# Side-chain swaps in an antibody against a Pseudoalteromonas single-stranded DNA-binding protein

The target is single-stranded DNA-binding protein from Pseudoalteromonas: MQQLIIEIVKGHENPMPRTVNKGKENERVVYDQKAYAHFGGAFPQEFRLSHDDHNNAYPVGKYTLALESFGIGRWGDLEINGRQMKLVPASQELLKAV

The starting Fv, numbered sequentially along each chain: VH: QVQLVQSGAEVKKPGSSVKVSCKASGYLLSFGTLHWVRQAPGQGLEWIGYIFSVLGITEYNQKFKDKATITADESTNTAYMELSSLRSEDTAVYYCARSGGDDVYWGQGTLVTVSS VL: DIQMTQSPSTLSASVGDRVTITCSASSSVSYLHWYQQKPGKAPKLLIYTASNLYSGVPARFSGSGSGTEFTLTISSLQPDDFATYYCHQASVLPYTFGQGTKVEVK

A model of the two together, with the target as the first chain:
Amino acid sequence: MQQLIIEIVKGHENPMPRTVNKGKENERVVYDQKAYAHFGGAFPQEFRLSHDDHNNAYPVGKYTLALESFGIGRWGDLEINGRQMKLVPASQELLKAV
Amino acid sequence: QVQLVQSGAEVKKPGSSVKVSCKASGYLLSFGTLHWVRQAPGQGLEWIGYIFSVLGITEYNQKFKDKATITADESTNTAYMELSSLRSEDTAVYYCARSGGDDVYWGQGTLVTVSS
Amino acid sequence: DIQMTQSPSTLSASVGDRVTITCSASSSVSYLHWYQQKPGKAPKLLIYTASNLYSGVPARFSGSGSGTEFTLTISSLQPDDFATYYCHQASVLPYTFGQGTKVEVK
């Protein structure tokens, strides 16, 4: 299994609001952080890490996924739940291997 | 916006192999399951298998276990399905599909034609 | 393998008709979905988990049922609804589809 490192980069850590379900009864605002997934290639892959509360934004640093980030979605499939994604700081041992 | 774009149509001889690609944009394909589904001409849909690459999980319909190999390249955000030992009954449109979060997406399909 | 059997296989209908399609599973399933497909196009999700309307799908579509018996209903058929419909179970590997129901112009 490839170890996934997720990075929040200095200068890009501030969450940005985005309206979802615009014009619908469940319209709301989420707060996006720019995040980078390191799969071991030459360059990390950018993705959007969304929060329901801007105070949940992660500080600059390197992280791994906590087990509670995985679940069965509404379609019956195993997924990383983007809204429930939980990051924990990467250990020094893991950072040395990267 | 999430989009799945598949490689173009292929015409192959029996006994050969083909590798179909499915490139994702607007979403990291490794964060959910990516499925392959086929549809022979005039026929219904058949599930081939899926990959959940961040956990190293690949599941196959036993019917296709010796026919299909599903892989992913996280650095290019692309999934692949290789079909081996092609026969005429493998002629079909092959779809990739992603489920996860609030949405479901399908690629446009790739026609693989196996004929002499 | 869970066999998914749709009824009818073909249905002739007119605009304005109420259309009902059934799907029977050989054993109980928790995740049953309904797809619409037009020739040359990828399937489109209509109903997920038996009864939930997918985003952007017209309200004339509805789903019901649980366990082994499921129904897709179109309350008032529109010209855009002439298509083939599939039920799909995503509860037990291998995932399986019904054989399809073609809804065509009477």

All structures and outcomes here come from computation, and no affinity is measured.

## 1. What does arginine in place of VL Tyr95 do?

This CDR-L3 tyrosine only grazes target Gly76 and Asp77. With the swap, predicted affinity increases, and the mutant becomes the working design. Arg95 forms a salt bridge with Asp77 and hydrogen-bonds to the Gly76 backbone, while VH His35 gains packing against Asp77. A long, positive side chain probably suits this acidic spot better than a neutral ring.

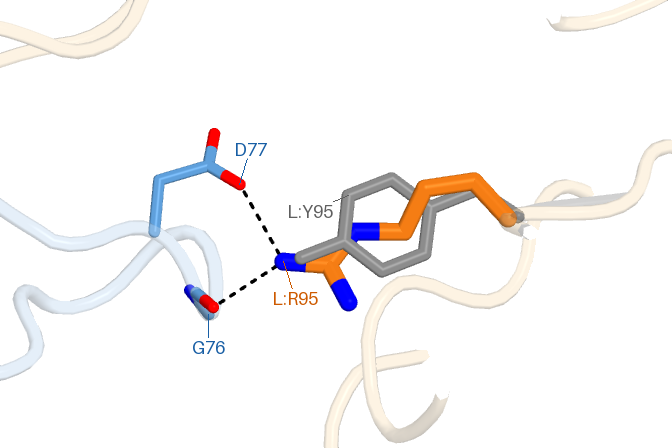
VL Tyr95 (gray) to arginine (orange), beside target Gly76 and Asp77 (blue). The close-ups each come from a single predicted structure, whose polar contacts are dashed; some don't hold up in repeat predictions, and the text doesn't count them.

## 2. How do swaps across all three VH loops fare?

The mutant has isoleucine in place of Leu28, proline in place of Thr33, threonine in place of Ile57 and serine in place of Asp102. On the target, Leu28 packs against Gln45 and Phe47, Thr33 touches Asp77 and bonds to the Leu78 backbone, Ile57 brushes Leu78, and Asp102 pairs with Arg74.

It ranks lower than the working design. Ile28 adds target Phe39, but the Leu78 bond, the Arg74 salt bridge and VH Gly101's backbone bonds disappear. These polar losses may outweigh the extra packing.

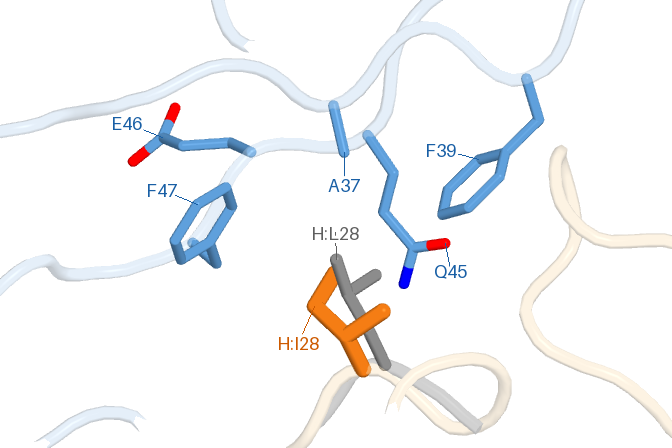
VH Leu28 to isoleucine, near target Phe39, Gln45 and Phe47.

## 3. What about one smaller and three larger VH residues?

Here VH carries alanine in place of Leu28, threonine in place of Ser30, tyrosine in place of Phe52 and arginine in place of Gly100. Leu28 contacts target Gln45 and Phe47; Ser30, Phe39; and Phe52, Phe70, Leu78 and Glu79. Gly100 skims Trp75 and Glu79.

The calculation strongly disfavors this mutant. It yields no reliable binding arrangement, so contacts cannot identify the cause.

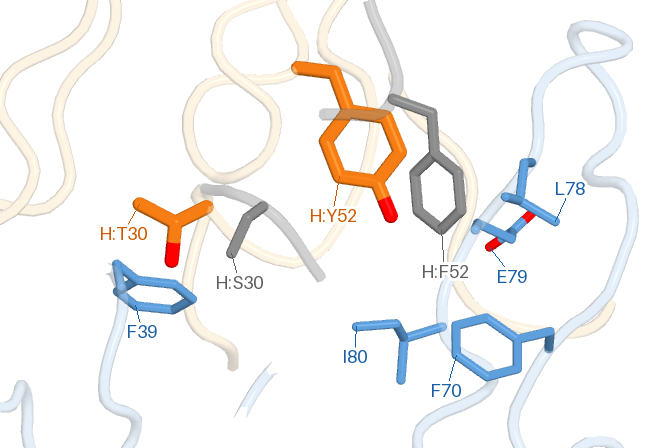
VH Phe52 to tyrosine and Ser30 to threonine, with target Phe39, Phe70 and Leu78.

## 4. What does glycine in place of VL Ala90 do?

The alanine lies just within reach of target Trp75 and Gly76. Predicted affinity is essentially unchanged, and the working design stays. Glycine keeps the same faint contacts, suggesting that the methyl group contributes little.

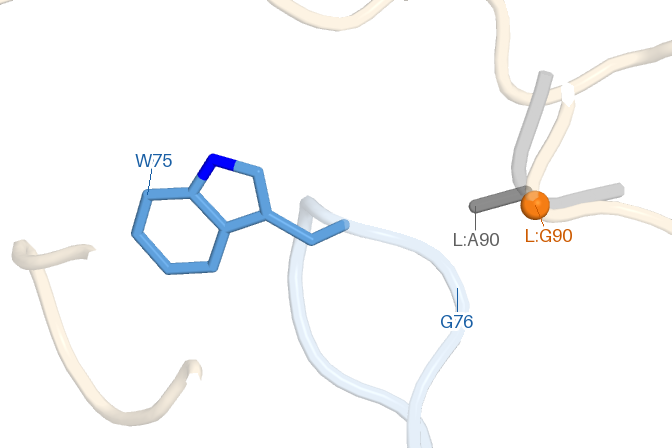
VL Ala90 to glycine, beside target Trp75 and Gly76.

## 5. And lysine in place of VL Ala90?

Again the swap replaces a slight touch on target Trp75 and Gly76. The mutant ranks about level and is not kept. Lys90 forms a salt bridge with target Asp77, but VL Tyr48 loses its hydrogen bond to target Arg74. The changes may cancel, or Asp77, already paired with VL Arg95, may gain little from another positive partner.

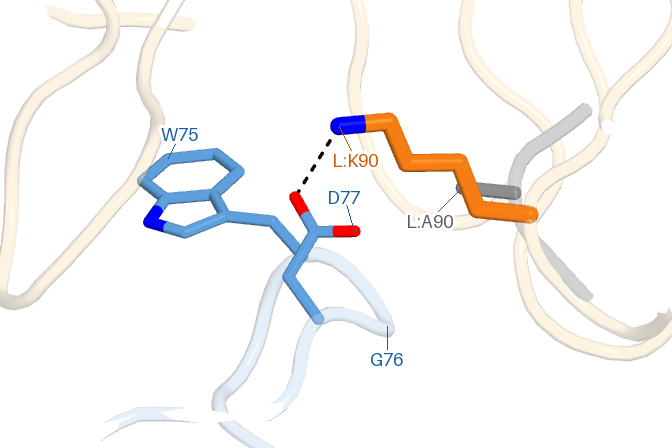
VL Ala90 to lysine, with target Trp75, Gly76 and Asp77.

## 6. How does tryptophan in place of VH Phe31 fare?

Phe31 nestles among target Leu4, Phe47, Ile80 and Met85, and its backbone hydrogen-bonds to that of Ile80. The swap is expected to reduce affinity. Trp31 loses Leu4 and the backbone bond, and VH Leu28 slips off Phe47. The larger ring probably fits this hydrophobic pocket less well and shifts its neighbors.

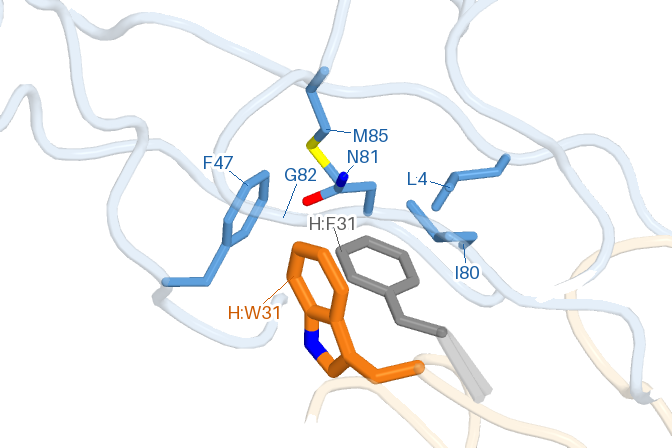
VH Phe31 to tryptophan, among target Leu4, Phe47, Ile80 and Met85.

## 7. What happens when residues around target Trp75 change?

The mutant has glutamine in place of VH Ser99, glycine in place of VH Asp102, alanine in place of VH Val104 and lysine in place of VL Tyr54. Ser99, Val104 and Tyr54 all pack against target Trp75; Ser99 also bonds to Asp77, and Asp102 pairs with Arg74.

Predicted affinity decreases sharply, and the complex cannot be modelled with confidence. Thinning the tryptophan's surroundings while removing a salt bridge is a plausible cause.

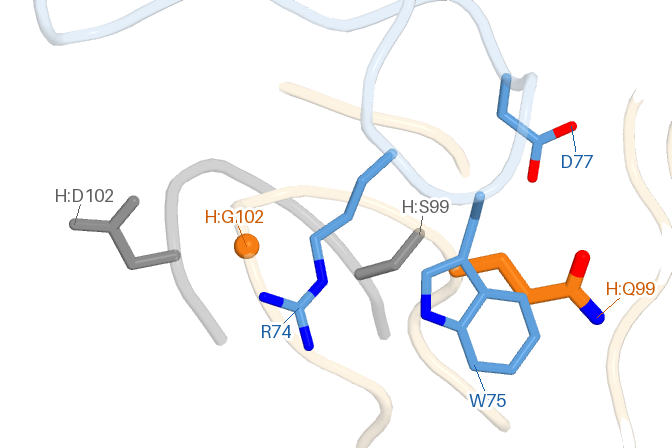
VH Ser99 to glutamine and Asp102 to glycine, with target Arg74, Trp75 and Asp77.

## 8. What if bulk moves from the first two VH loops to the third?

The swaps are alanine in place of Ser30, leucine in place of Phe31, glycine in place of Leu55 and phenylalanine in place of Gly100. On the target, Ser30 meets Phe39, Phe31 fills the pocket by Leu4, Leu55 rests on Phe70, and Gly100 grazes Trp75 and Glu79.

This mutant ranks far lower. Ala30 keeps Phe39 and Phe100 reaches Ile80 and Asn81, but Leu31 misses Leu4 and Gly55 has no stable contact. Lost hydrophobic packing or a distorted CDR-H3 could be responsible.

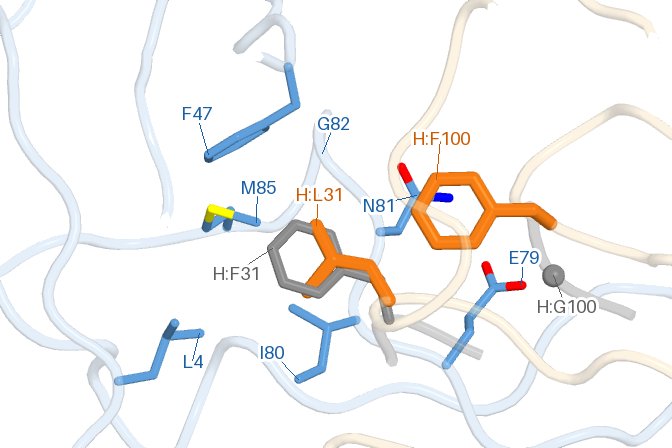
VH Phe31 to leucine and Gly100 to phenylalanine, with target Leu4, Phe47, Ile80 and Asn81.

## 9. How do two swaps in each chain fare?

VH takes methionine in place of Ser30 and isoleucine in place of Thr58; VL takes serine in place of Pro94 and glutamine in place of Arg95. Ser30 touches target Phe39, and Arg95 holds Gly76 and Asp77. The other two make no lasting target contact.

The combination is disfavored by the calculation. Met30 adds target Ala37 and Gln45, but Gln95 merely brushes Trp75, and VH Phe52 leaves Phe70. The missing salt bridge is a likely contributor, though this mutant does not isolate it.

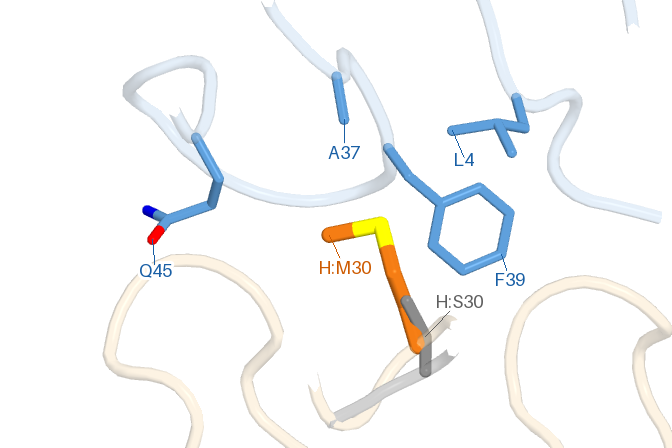
VH Ser30 to methionine, near target Ala37, Phe39 and Gln45.

## 10. What does tyrosine in place of VH Ser30 do?

The serine sits against target Phe39. Predicted affinity decreases. Tyr30 packs against the same residue and gains no other partner, so the contacts leave the drop unexplained.

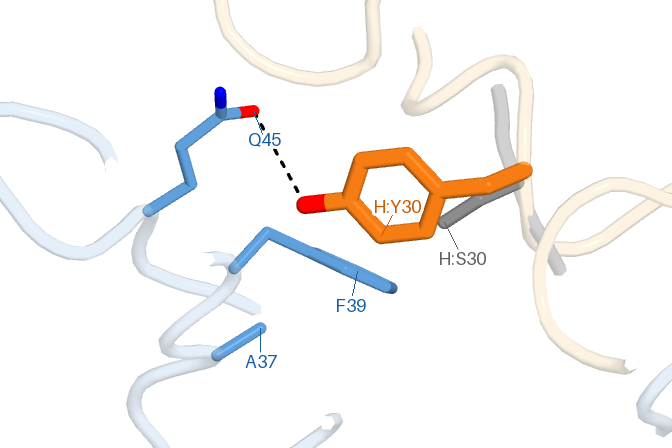
VH Ser30 to tyrosine, near target Ala37, Phe39 and Gln45.

## 11. What about four nonpolar replacements?

The mutant has valine in place of VH Leu55, valine in place of VH Gly101, phenylalanine in place of VH Asp103 and phenylalanine in place of VL Tyr48. Leu55 touches target Phe70, Gly101's backbone bonds to Trp75 and Glu79, and Asp103 skims Trp75. Tyr48 lies against Arg74 and Trp75, hydrogen-bonding to the former.

A large loss of affinity is predicted, with no dependable docking. Valine may crowd the loop at position 101, and Phe48 lacks tyrosine's hydrogen-bonding hydroxyl.

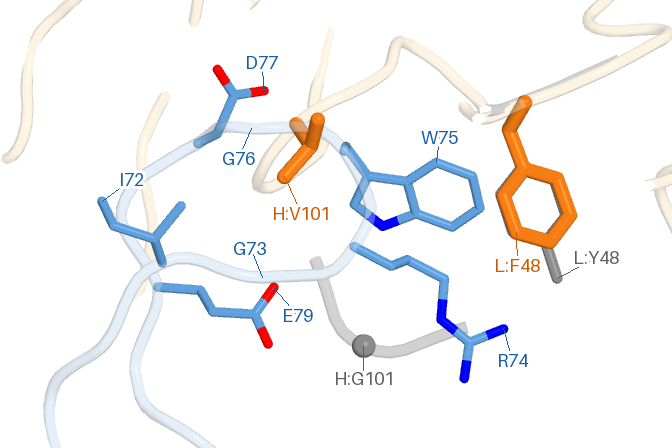
VH Gly101 to valine and VL Tyr48 to phenylalanine, overlaid on the working design's pose, with target Arg74, Trp75 and Glu79.

## 12. What if partners of target Arg74 through Asp77 change in both chains?

VH gets isoleucine in place of Ser99 and threonine in place of Asp102; VL gets glycine in place of Tyr31 and tyrosine in place of Arg95. Ser99 and Arg95 bond to target Asp77, Asp102 pairs with Arg74, and Tyr31 covers Arg74, Trp75 and Gly76.

The mutant falls far below the working design in the ranking, and its placement is uncertain. Removing both salt bridges and an aromatic contact probably leaves too little to hold this target loop.

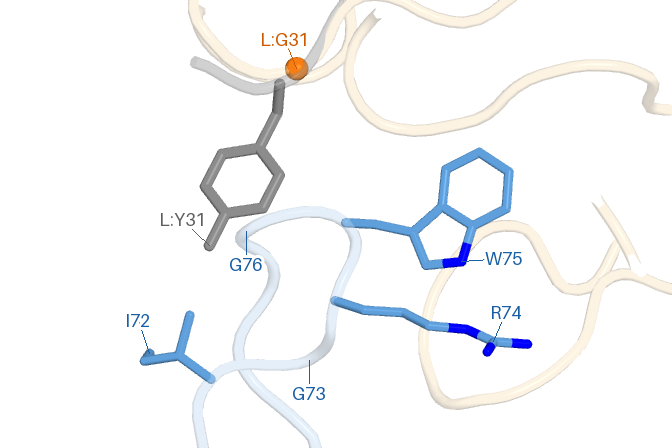
VL Tyr31 to glycine, beside target Arg74, Trp75 and Gly76.

## 13. How does altering three hydrophobic VH contacts and one charged contact turn out?

The swaps are valine in place of Phe31, tyrosine in place of Phe52, histidine in place of Leu55 and glutamate in place of Asp102. Phe31 occupies the target's Leu4 pocket, Phe52 and Leu55 share Phe70, and Asp102 pairs with Arg74.

They are expected to reduce affinity greatly, and no trustworthy complex emerges. Valine may underfill the pocket, while the more polar Tyr52 and His55 may suit Phe70 poorly.

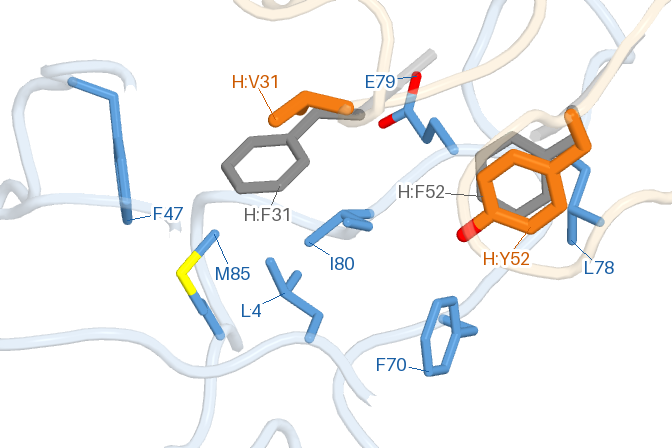
VH Phe31 to valine and Phe52 to tyrosine, overlaid on the working design's pose, with target Leu4, Phe47 and Phe70.

## 14. What about three VH swaps and one in the VL framework?

This mutant has arginine in place of VH Phe31, valine in place of VH Ile57, serine in place of VH Gly100 and leucine in place of VL Tyr48. Phe31 sits in the target's hydrophobic pocket, and Tyr48 engages Arg74 and Trp75. Ile57 lightly touches Leu78, as Gly100 does Trp75 and Glu79.

It is heavily disfavored by the calculation, which settles on no convincing arrangement. A charge in a nonpolar pocket is one suspect, and the loss of Tyr48's ring and hydroxyl is another.

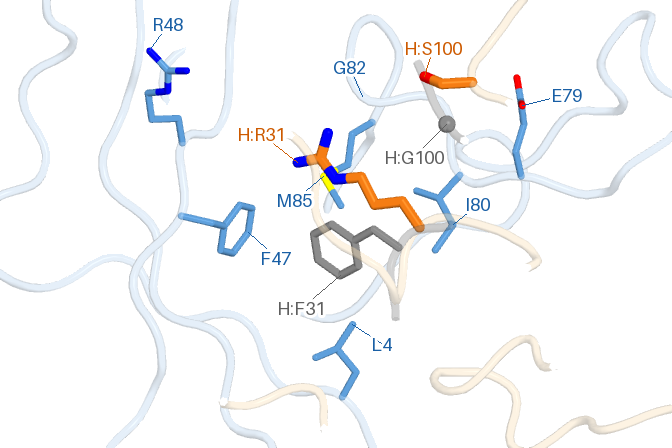
VH Phe31 to arginine and Gly100 to serine, with target Leu4, Phe47, Glu79 and Ile80.

## 15. What does glutamine in place of VL Arg95 do alone?

The arginine bonds to target Asp77 and the Gly76 backbone. Predicted affinity decreases. Gln95 packs against Trp75 but makes neither bond, and VH Phe52 again leaves target Phe70. Since tyrosine also ranks below arginine here, positive charge and reach appear to matter.

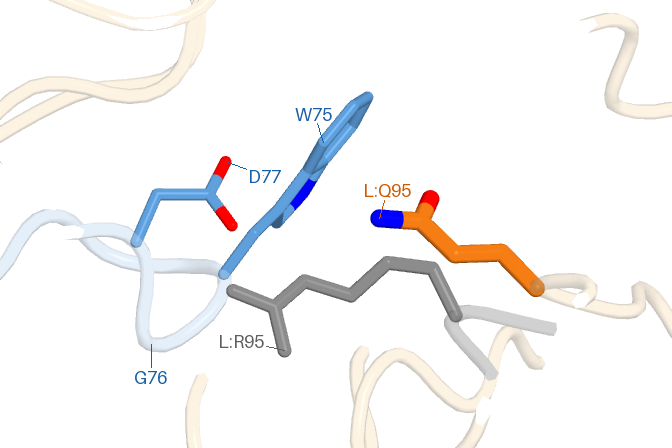
VL Arg95 to glutamine, with target Trp75, Gly76 and Asp77.

## 16. What about one swap in each VH loop and one in CDR-L3?

The mutant has isoleucine in place of VH Ser30, proline in place of VH Leu55, asparagine in place of VH Ser99 and tyrosine in place of VL Leu93. Ser30 meets target Phe39, Leu55 meets Phe70, and Ser99 touches Trp75 and bonds to Asp77. Leu93 has no consistent target partner.

The set is expected to enhance affinity and becomes the working design. All three VH replacements keep their predecessors' contacts, Tyr93 grazes Asp77, and VH Ser53 gains Phe39, although VH Phe31 loses its hold on Ile80. Snugger packing around Phe39 or a stiffer CDR-H2 might help, but no single swap can be credited.

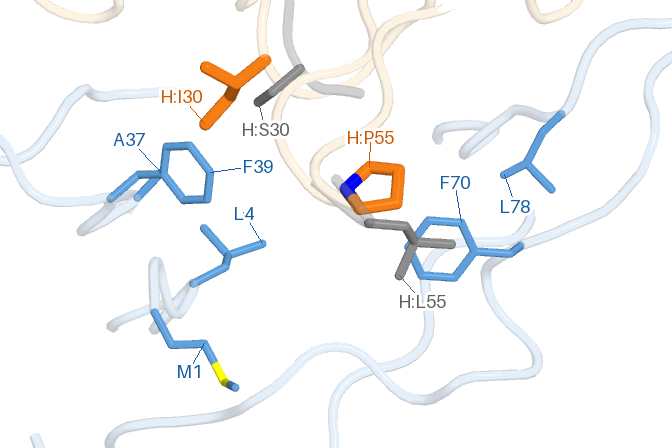
VH Leu55 to proline and Ser30 to isoleucine, with target Phe39 and Phe70.

## What does this target want from a binder?

The best design combines mutants 1 and 16. It ranks far higher than the start, and its predicted interface is moderately confident.

Its sequence is: VH: QVQLVQSGAEVKKPGSSVKVSCKASGYLLIFGTLHWVRQAPGQGLEWIGYIFSVPGITEYNQKFKDKATITADESTNTAYMELSSLRSEDTAVYYCARNGGDDVYWGQGTLVTVSS VL: DIQMTQSPSTLSASVGDRVTITCSASSSVSYLHWYQQKPGKAPKLLIYTASNLYSGVPARFSGSGSGTEFTLTISSLQPDDFATYYCHQASVYPRTFGQGTKVEVK

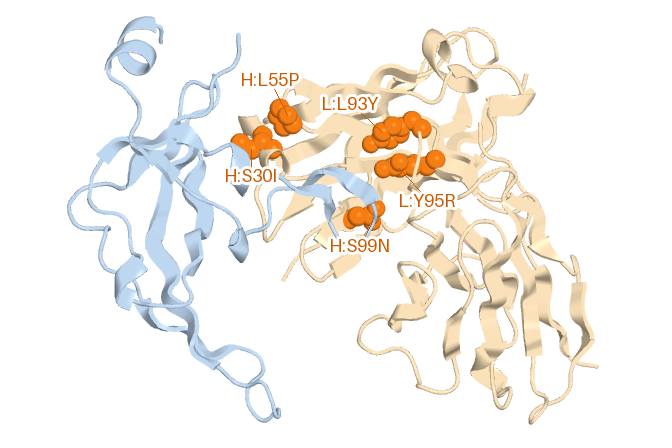
The final complex, with the target pale blue, the binder pale orange and side chains that differ from the start as orange spheres.

The predictions favor a close hold on the target stretch from Arg74 to Asp77. Target Asp77 takes a positive partner at VL Arg95 and hydrogen bonds from VH His35 and a compact polar residue at VH 99. Target Arg74 pairs with VH Asp102 and bonds to VL Tyr48. Target Trp75 is enclosed by VH Val104 and VL Tyr31, His33, Leu45, Tyr48 and Tyr54, and bonds to the backbone of VH Gly101.

Elsewhere, the favored design is mostly hydrophobic. VH Phe31 fits among target Leu4, Phe47 and Met85, VH Leu28 rests on Phe47, VH Phe52 and Pro55 cover Phe70, and VH Ile30 meets Phe39.

Single swaps argue against tryptophan at VH 31, tyrosine at VH 30, and glutamine or tyrosine at VL 95, while a second positive charge at VL 90 brings no predicted gain. Every mutant that replaces VH Phe52, Gly100 or Asp102, or VL Tyr48, ranks lower, but always alongside other swaps, so the case for keeping each is less certain.